The target was a DUF2267 domain-containing protein from Halomonadaceae.

Target sequence: MANQPRTEQQKQRHEGRTSNTYHHFLNELCTPGDMSKEEAERASVAVLGALEKRIQPTETSKMEAQLPLKLRELLKHSGIDKSSAPQRFGKDEFIEMVASDLETSPEEAESISRRVFATVRAQISDGEAEDVASQLPPDIAQLWRERPA

Starting binder sequence: PSPLELAAAAYLYYRRLKMRLVQRRARRRRARRGGGEMTEEDRELEAAIAEVGRRKRAAFRDFVEVVLASD

Computed backbone of the complex, before any changes:
Amino acid sequence: MANQPRTEQQKQRHEGRTSNTYHHFLNELCTPGDMSKEEAERASVAVLGALEKRIQPTETSKMEAQLPLKLRELLKHSGIDKSSAPQRFGKDEFIEMVASDLETSPEEAESISRRVFATVRAQISDGEAEDVASQLPPDIAQLWRERPA
Amino acid sequence: PSPLELAAAAYLYYRRLKMRLVQRRARRRRARRGGGEMTEEDRELEAAIAEVGRRKRAAFRDFVEVVLASD
């Protein structure tokens, strides 16, 4: 009998579901309405890129380790300088960055940010979600915790 | 450089360029609150923002495709 009791297939499925979790992440983000897959990819990079400018680099790494591999690769190469100290900004500046990046209104940028955050929270542990929130100013922390309308 | 690095660099180039153009537009719009009219330079800036925005979106699409194709 060549198979191990804890099968390599089960470990690989648990550890390596990167393609399925990426498509699942995007599908969850698209579900409320009319966001295309390409728009969901842009939104994810814009929103998480802005978030990662606000939190410690070590927290960024911990959060990304629980996200789909292909999303991590997009974030890794999207130009966030993870060696720098976190930037200090509040919700208004956060929303402005997202709105400018996505070429959308502040109202839409806020809605999109809530959708991205909710989707991320569904894929990371409750402990990690609270660790992220603890590094955010109250107004952004509420954006992080609130469910989309 | 790898295809991934080239695609990422192209995306980041247009992202930064667009950001600089949008900031310039914001400064010029603030300067016009005193009643100044749009100049040819302002119209050229709007056109540049639109073109760079199109290039940024195309570069991002290419970047995503390279990431998804990579091992």
């Amino acid at each position: 009998m060549a198979n191990q009791p804890r099968t390599e297939q089960q470990k690989q499925r648990h550890e390596g579901r990167t393609s399925n979790t990426y498509h699942h992440f995007l599908n969850e983000l698209c579900t409320p309405g009319d966001m295309s897959k390409e728009e969901a990819e842009r939104a994810s990079v814009a929103v998480l890129g802005a978030l990662e400018k606000r939190i410690q680099p070590t927290e960024t790494s911990k959060m990304e380790a629980q996200l789909p591999l292909k999303l991590r690769e997009l974030l890794k190469h999207s130009g966030i300088d993870k060696s720098s100290a976190p930037q200090r900004f509040g919700k208004d500046e956060f929303i402005e960055m997202v709105a400018s990046d996505l070429e959308t209104s502040p109202e839409e940028a806020e809605s999109i940010s809530r959708r991205v955050f909710a989707t991320v929270r569904a894929q990371i542990s409750d402990g990690e979600a609270e660790d992220v929130a603890s590094q955010l100013p109250p107004d952004i922390a509420q954006l992080w915790r609130e469910r989309p309308a | 450089p790898s295809p991934l690095e080239l695609a990422a660099a192209a995306y980041l180039y247009y992202r930064r360029l667009k950001m600089r153009l949008v900031q310039r537009r914001a400064r010029r719009r603030r300067a016009r609150r005193g009643g100044g009219e749009m100049t040819e330079e302002d119209r050229e800036l709007e056109a540049a923002i639109a073109e760079v925005g199109r290039r940024k979106r195309a570069a991002f699409r290419d970047f995503v495709e390279v990431v998804l194709a990579s091992d």

All structures here were modeled rather than measured, so every effect on binding should be read as a prediction.

## Step 1: R15H+R54E

R15H+R54E was predicted to be neutral. On the binder's first helix, Arg15 had formed a salt bridge with target Asp101 and hydrogen-bonded to the backbone of target Ser78, but lay near the target's like-charged Lys53. His15 only grazed that aspartate, so lost attraction and relieved repulsion may have canceled. Binder position 54 made no lasting contact either way. The starting design remained the baseline, the best design so far and the parent of the next step.

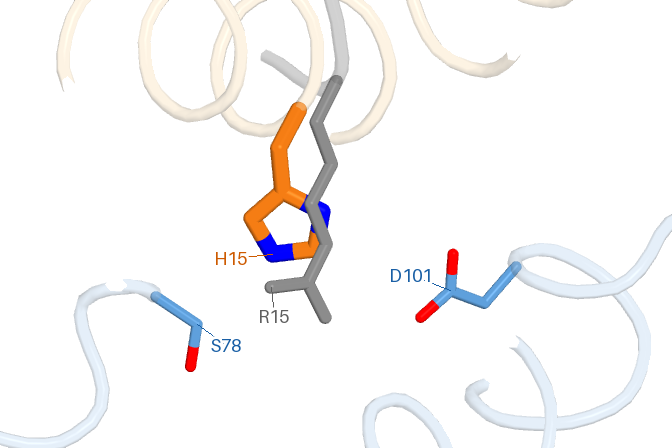
R15H near target Ser78 and Asp101, with the old side chain gray, the new one orange and target residues blue. Each close-up shows one of several predicted models, with close polar atoms joined by dashes; the text goes by what most predictions agree on, which may be fewer bonds.

## Step 2: L12V+F60H

L12V+F60H ranked far worse. Binder Leu12 had rested on the target's Ser78–Gly79 loop, and Phe60, on the binder's second helix, against target Glu41, Arg42 and Val45. The variant could not be placed reliably, perhaps because smaller or more polar side chains covered these surfaces poorly.

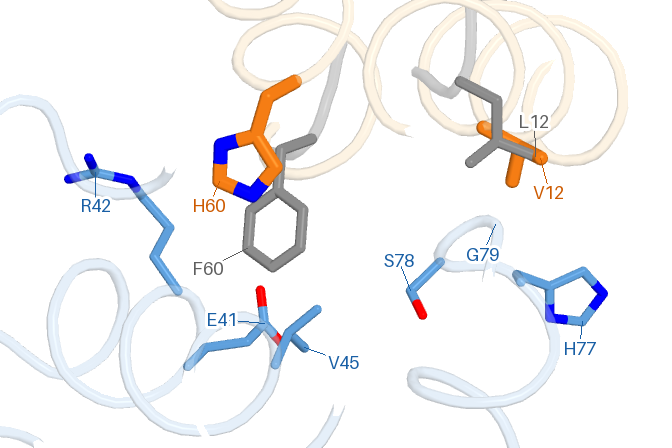
L12V+F60H with target Glu41, Arg42, Val45, His77, Ser78 and Gly79.

## Step 3: L12I+R57W+S70Q

L12I+R57W+S70Q was predicted to impair binding severely, and no dependable binding geometry emerged. Binder Arg57 had lain against target Arg42 and paired with target Glu103, a salt bridge that tryptophan cannot form. That loss could not be separated from the other swaps.

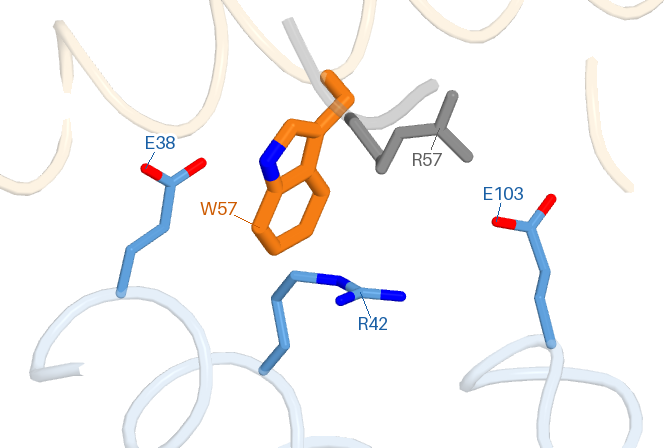
R57W laid onto the earlier design's pose, with target Glu38, Arg42 and Glu103.

## Step 4: R15F+F60Y

The prediction for R15F+F60Y was strongly deleterious. Phenylalanine removed the polar group at binder position 15, while tyrosine added a hydroxyl where the binder met target Val45. Burying an unpartnered hydroxyl is costly, but the placement was too uncertain to confirm that explanation.

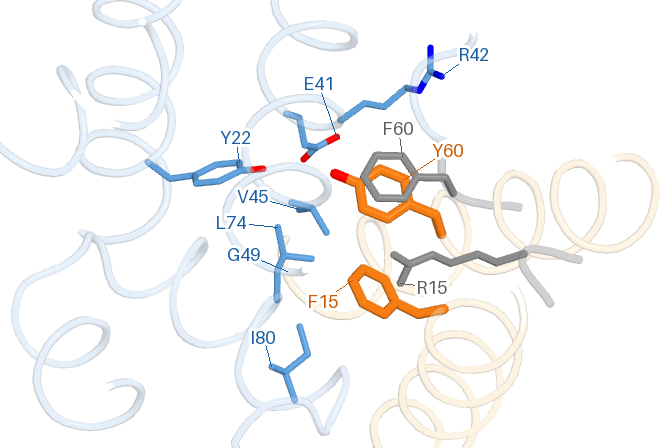
R15F+F60Y with target residues including Glu41, Arg42, Val45 and Leu74.

## Step 5: F60Q+V64M

With F60Q+V64M, the design ranked much worse and again lacked a trustworthy pose. Binder Phe60 and Val64 had presented neighboring nonpolar surfaces to target Val45 and Leu74. Flexible glutamine and methionine may have reproduced that shape poorly.

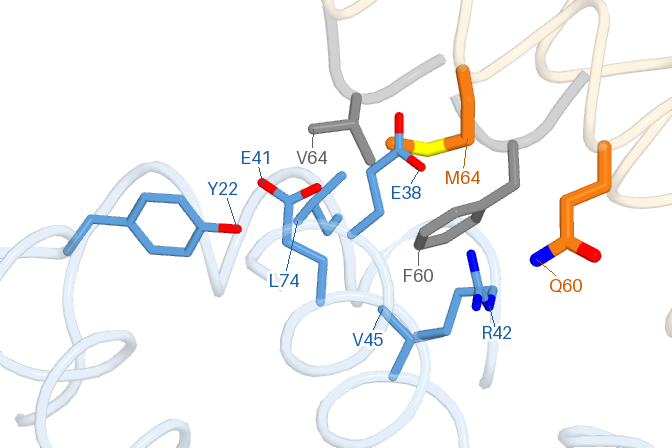
F60Q+V64M with target residues including Glu41, Arg42, Val45 and Leu74.

## Step 6: A8K+R15E

A8K+R15E was predicted to impair binding greatly. Binder Lys8 leaned on target His77, which alanine had only brushed, but Glu15 lost arginine's bonds to target Ser78 and Asp101. Since histidine had shed those bonds harmlessly, the negative charge near Asp101 or the bulk of Lys8 was a likelier cause.

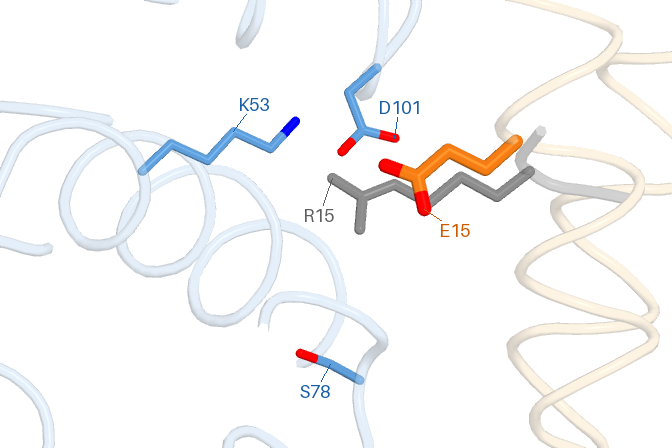
R15E with target Lys53, Ser78 and Asp101.

## Step 7: F60W+L68M

F60W+L68M ranked far worse, although its contacts looked largely intact. Binder Trp60 still met target Glu41, Arg42 and Val45, and Met68 added target Leu74 to leucine's partners, target Tyr22 and Lys70. Binder Arg57 slipped off target Arg42, but the contacts did not explain so large a drop.

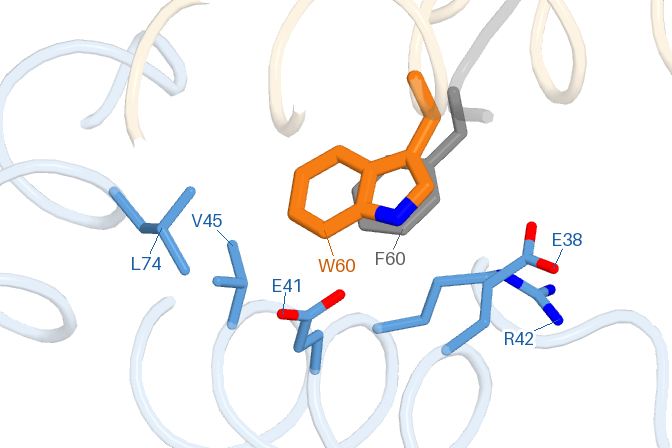
F60W with target Glu38, Glu41, Arg42, Val45 and Leu74.

## Step 8: L12F+V22A

L12F+V22A was predicted to be deleterious. The ring at binder position 12 lay on target His77 and Ser78 instead of Ser78 and Gly79, suggesting a poorer match to the loop. Binder Ala22 also gave up valine's faint contact with target Ser100.

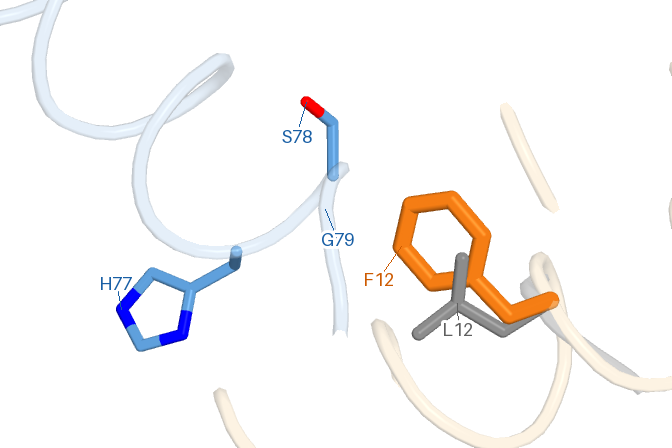
L12F with target His77, Ser78 and Gly79.

## Step 9: L4N+R15T+V64K

A large impairment of binding was predicted for L4N+R15T+V64K. Binder Asn4 lost leucine's contact with target His77, and Thr15 only skimmed the target loop. Binder Lys64 left target Leu74 for salt bridges with target Glu38 and Glu41. The binder shifted and its Phe60 came off target Val45, so the new ion pairs apparently could not compensate.

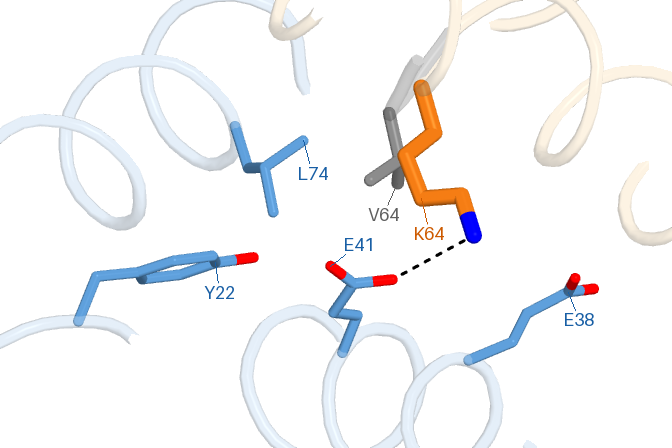
V64K with target Tyr22, Glu38, Glu41 and Leu74.

## Step 10: L4F+K56M+L68A

L4F+K56M+L68A ranked much worse, leaving the binder's position unresolved. Methionine could not reproduce binder Lys56's salt bridge and backbone hydrogen bond to target Asp101. Alanine offered less surface to target Tyr22 and Lys70, and phenylalanine added bulk beside target His77. Any of these could have contributed.

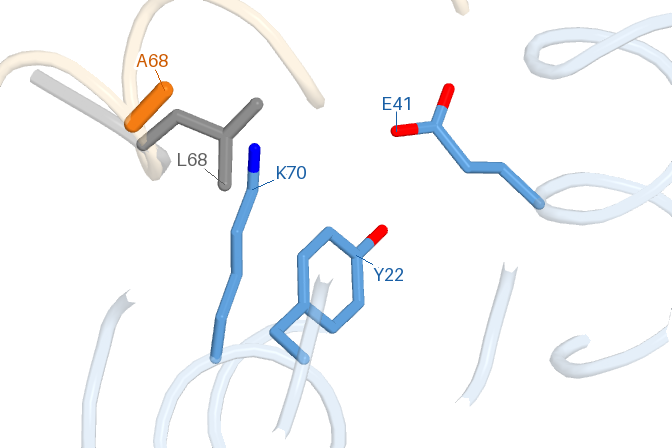
L68A with target Tyr22, Glu41 and Lys70.

## Step 11: A8S+L12I+S70M

A8S+L12I+S70M was predicted to improve binding and became the baseline. Binder Ser8 hydrogen-bonded to the backbone of target His77, which alanine's methyl group could not do. Binder Ile12 kept contact with target Ser78 and Gly79, and Met70 retained a backbone hydrogen bond to target Lys70. Binder Arg15 also no longer sat close to target Lys53. The serine bond was a plausible contributor, though no swap was tested alone.

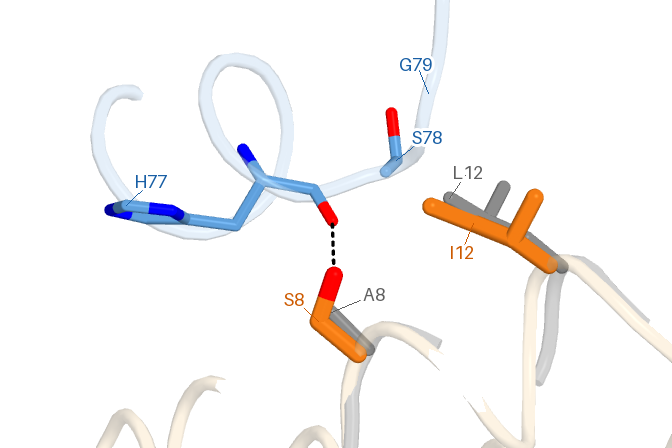
A8S+L12I with target His77, Ser78 and Gly79.

## Step 12: S8D+R57Q+V67F

S8D+R57Q+V67F ranked far worse than the new baseline and gave no credible pose. Aspartate could not donate binder Ser8's hydrogen bond, and glutamine lacked the charge that paired binder Arg57 with target Glu103. Binder Phe67 may also have crowded target Leu74, where valine had fitted.

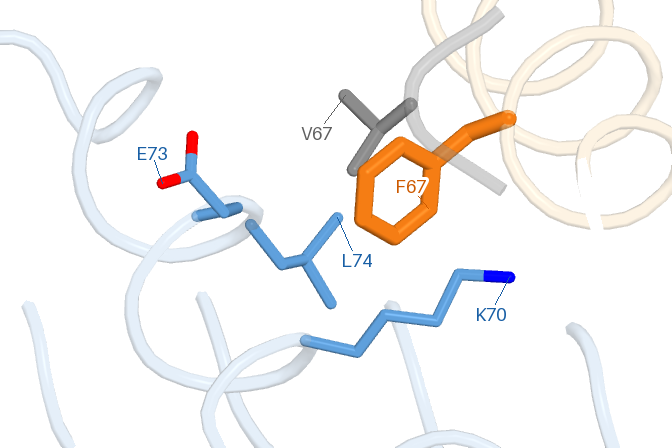
V67F with target Lys70, Glu73 and Leu74.

## Step 13: K18G+K56R+L68I

K18G+K56R+L68I was predicted to impair binding. Binder Lys18 had bonded to the backbone of target Ser100 and paired with target Glu103, whereas glycine, which also tends to destabilize helices, held neither. Binder Arg56 picked up both partners while still pairing with target Asp101, and Ile68 kept leucine's contacts. Preserving those partners was evidently not enough.

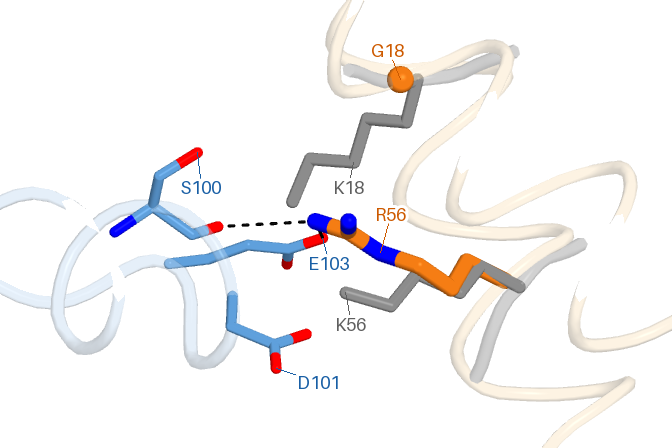
K18G+K56R with target Ser100, Asp101 and Glu103.

## Step 14: R15H+G53D

R15H+G53D ranked better and was carried forward. Binder His15 gave up arginine's hydrogen bonds to the backbone of target Ser78 and Gly79. Binder Asp53 settled against target Glu103, which glycine had hardly reached, despite their like charges. Binder Lys18 gained a bond to the backbone of target Asp101, while Arg57 lost its salt bridge to target Glu103. Given the neutral result in step 1, filling the space at binder position 53 was the likelier benefit.

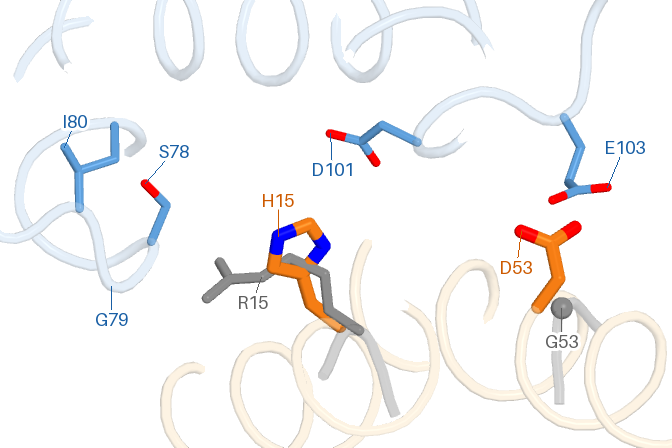
R15H+G53D with target Ser78, Gly79, Ile80, Asp101 and Glu103.

## Step 15: I12L+V64A

The predicted effect of I12L+V64A was deleterious. Binder Leu12 kept target Ser78 but lost Gly79, and Ala64 scarcely reached target Leu74. Binder Phe60 picked up that leucine, but Ser8 and Lys56 lost their hydrogen bonds to the target backbone, suggesting a looser fit.

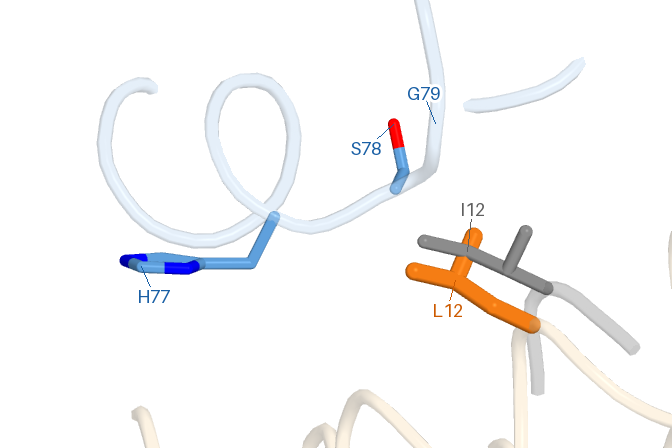
I12L with target His77, Ser78 and Gly79.

## Step 16: L6R+I12L+D53G

L6R+I12L+D53G ranked worse. Binder position 6 stayed off the interface, and Leu12 kept isoleucine's partners. Binder Gly53 lost most contact with target Glu103, and although Arg57 regained its salt bridge there, binder Lys18 and Lys56 lost their bonds to the backbone of target Asp101. This fitted a benefit from a side chain at position 53, without isolating it.

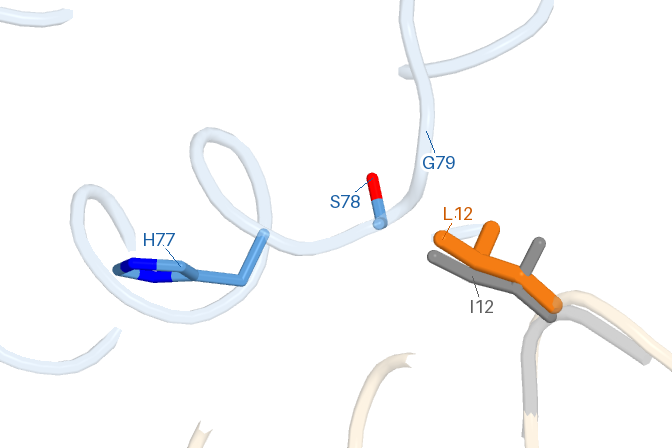
I12L with target His77, Ser78 and Gly79.

## Step 17: Y11F+F63Q

Y11F+F63Q was predicted to impair binding. Binder Phe11 lay on target Ser78 as tyrosine had. Binder Gln63, however, exchanged phenylalanine's packing across target Leu74, His77 and Ser78 for a hydrogen bond to the His77 backbone, probably a poor trade for broad nonpolar cover.

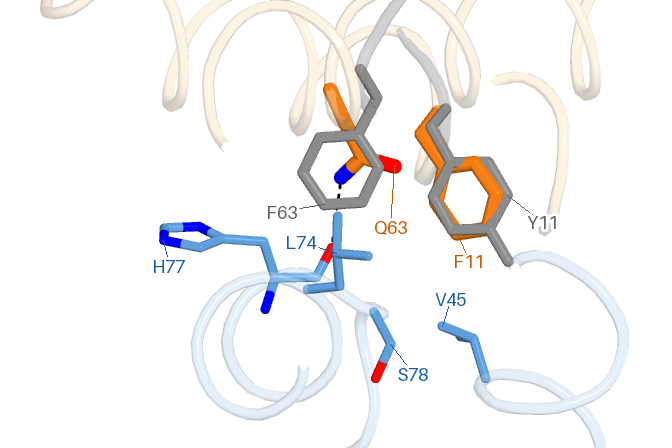
Y11F+F63Q with target Val45, Leu74, His77 and Ser78.

## Step 18: K18H+D53V

K18H+D53V was predicted to be beneficial and became the baseline. Binder His18 gave up lysine's salt bridge and backbone bonds, instead lying against target Asp101 and Glu103 and hydrogen-bonding to the latter. Binder Val53 kept contact with that glutamate without an opposing negative charge. Binder Arg25 now paired with it, and Arg57 bonded to the backbone of target Leu102. Relief of repulsion plausibly helped, though the swaps were not separated.

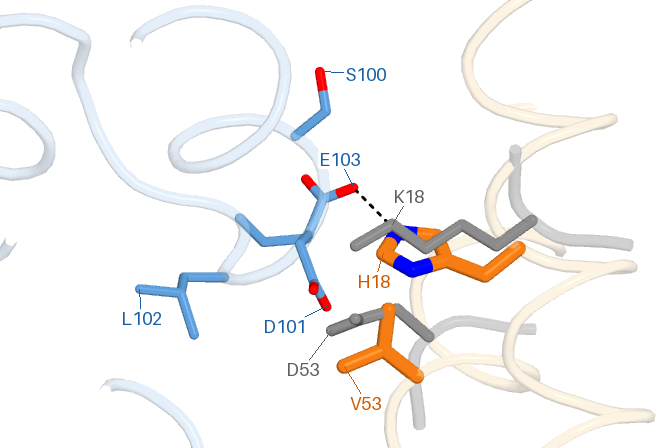
K18H+D53V with target Ser100, Asp101, Leu102 and Glu103.

## Step 19: R16Q+F63E

R16Q+F63E ranked far worse. Binder Gln16 gained a hydrogen bond to target Asp81, but Glu63 made only glancing contact with target Leu74 and His77. The binder moved, its His15 finding new partners while His18 lost target Glu103. As in step 17, a polar side chain seemed a poor substitute for the ring of Phe63.

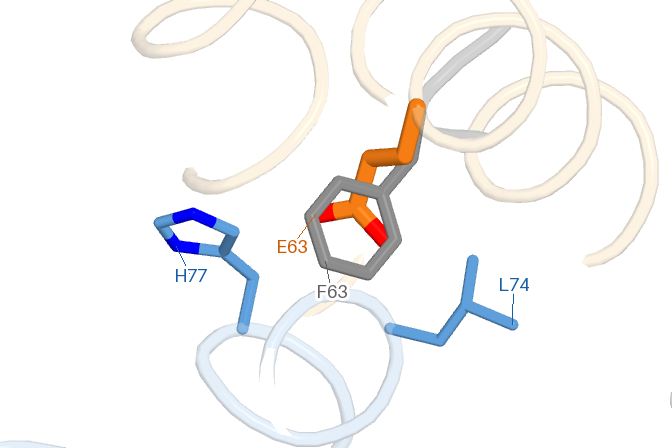
F63E with target Leu74 and His77, the old binder laid onto the new pose.

## What the predictions favored

The best design came from step 18. It carried A8S+L12I+R15H+K18H+G53V+S70M, ranked far better than the start and had a confidently modeled interface.

Final binder sequence: PSPLELASAAYIYYHRLHMRLVQRRARRRRARRGGGEMTEEDRELEAAIAEVVRRKRAAFRDFVEVVLAMD

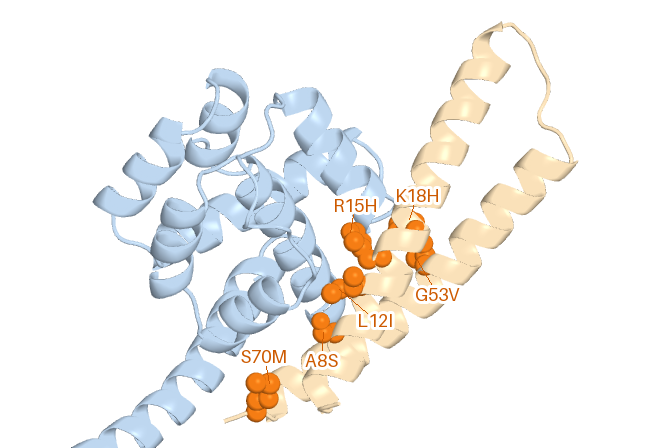
The final complex, with the target pale blue, the binder pale orange and side chains that differ from the start as orange spheres.

Because swaps always came in groups, preferences at single positions remained inferences. The predictions favored a nonpolar face on the binder's second helix: Phe60 against target Glu41, Arg42 and Val45, Phe63 over target Leu74 and His77, Val64 and Val67 on target Leu74, and Leu68 on target Tyr22 and Lys70. Every variant that altered this face ranked worse, even with similar side chains.

At target His77 and the adjoining loop, the favored binder residues were a small hydrogen-bond donor at position 8 and aliphatic side chains at 4 and 12. Around target Asp101 and Glu103, they were Lys56, Arg57 and Arg25, together with His18 and a compact, uncharged Val53. Binder position 15 tolerated histidine and did not need a salt bridge.

The predictions argued against glycine at binder positions 18 and 53, removing the positive charge at 56 or 57, and above all trading the second helix's nonpolar packing for polar or charged contacts.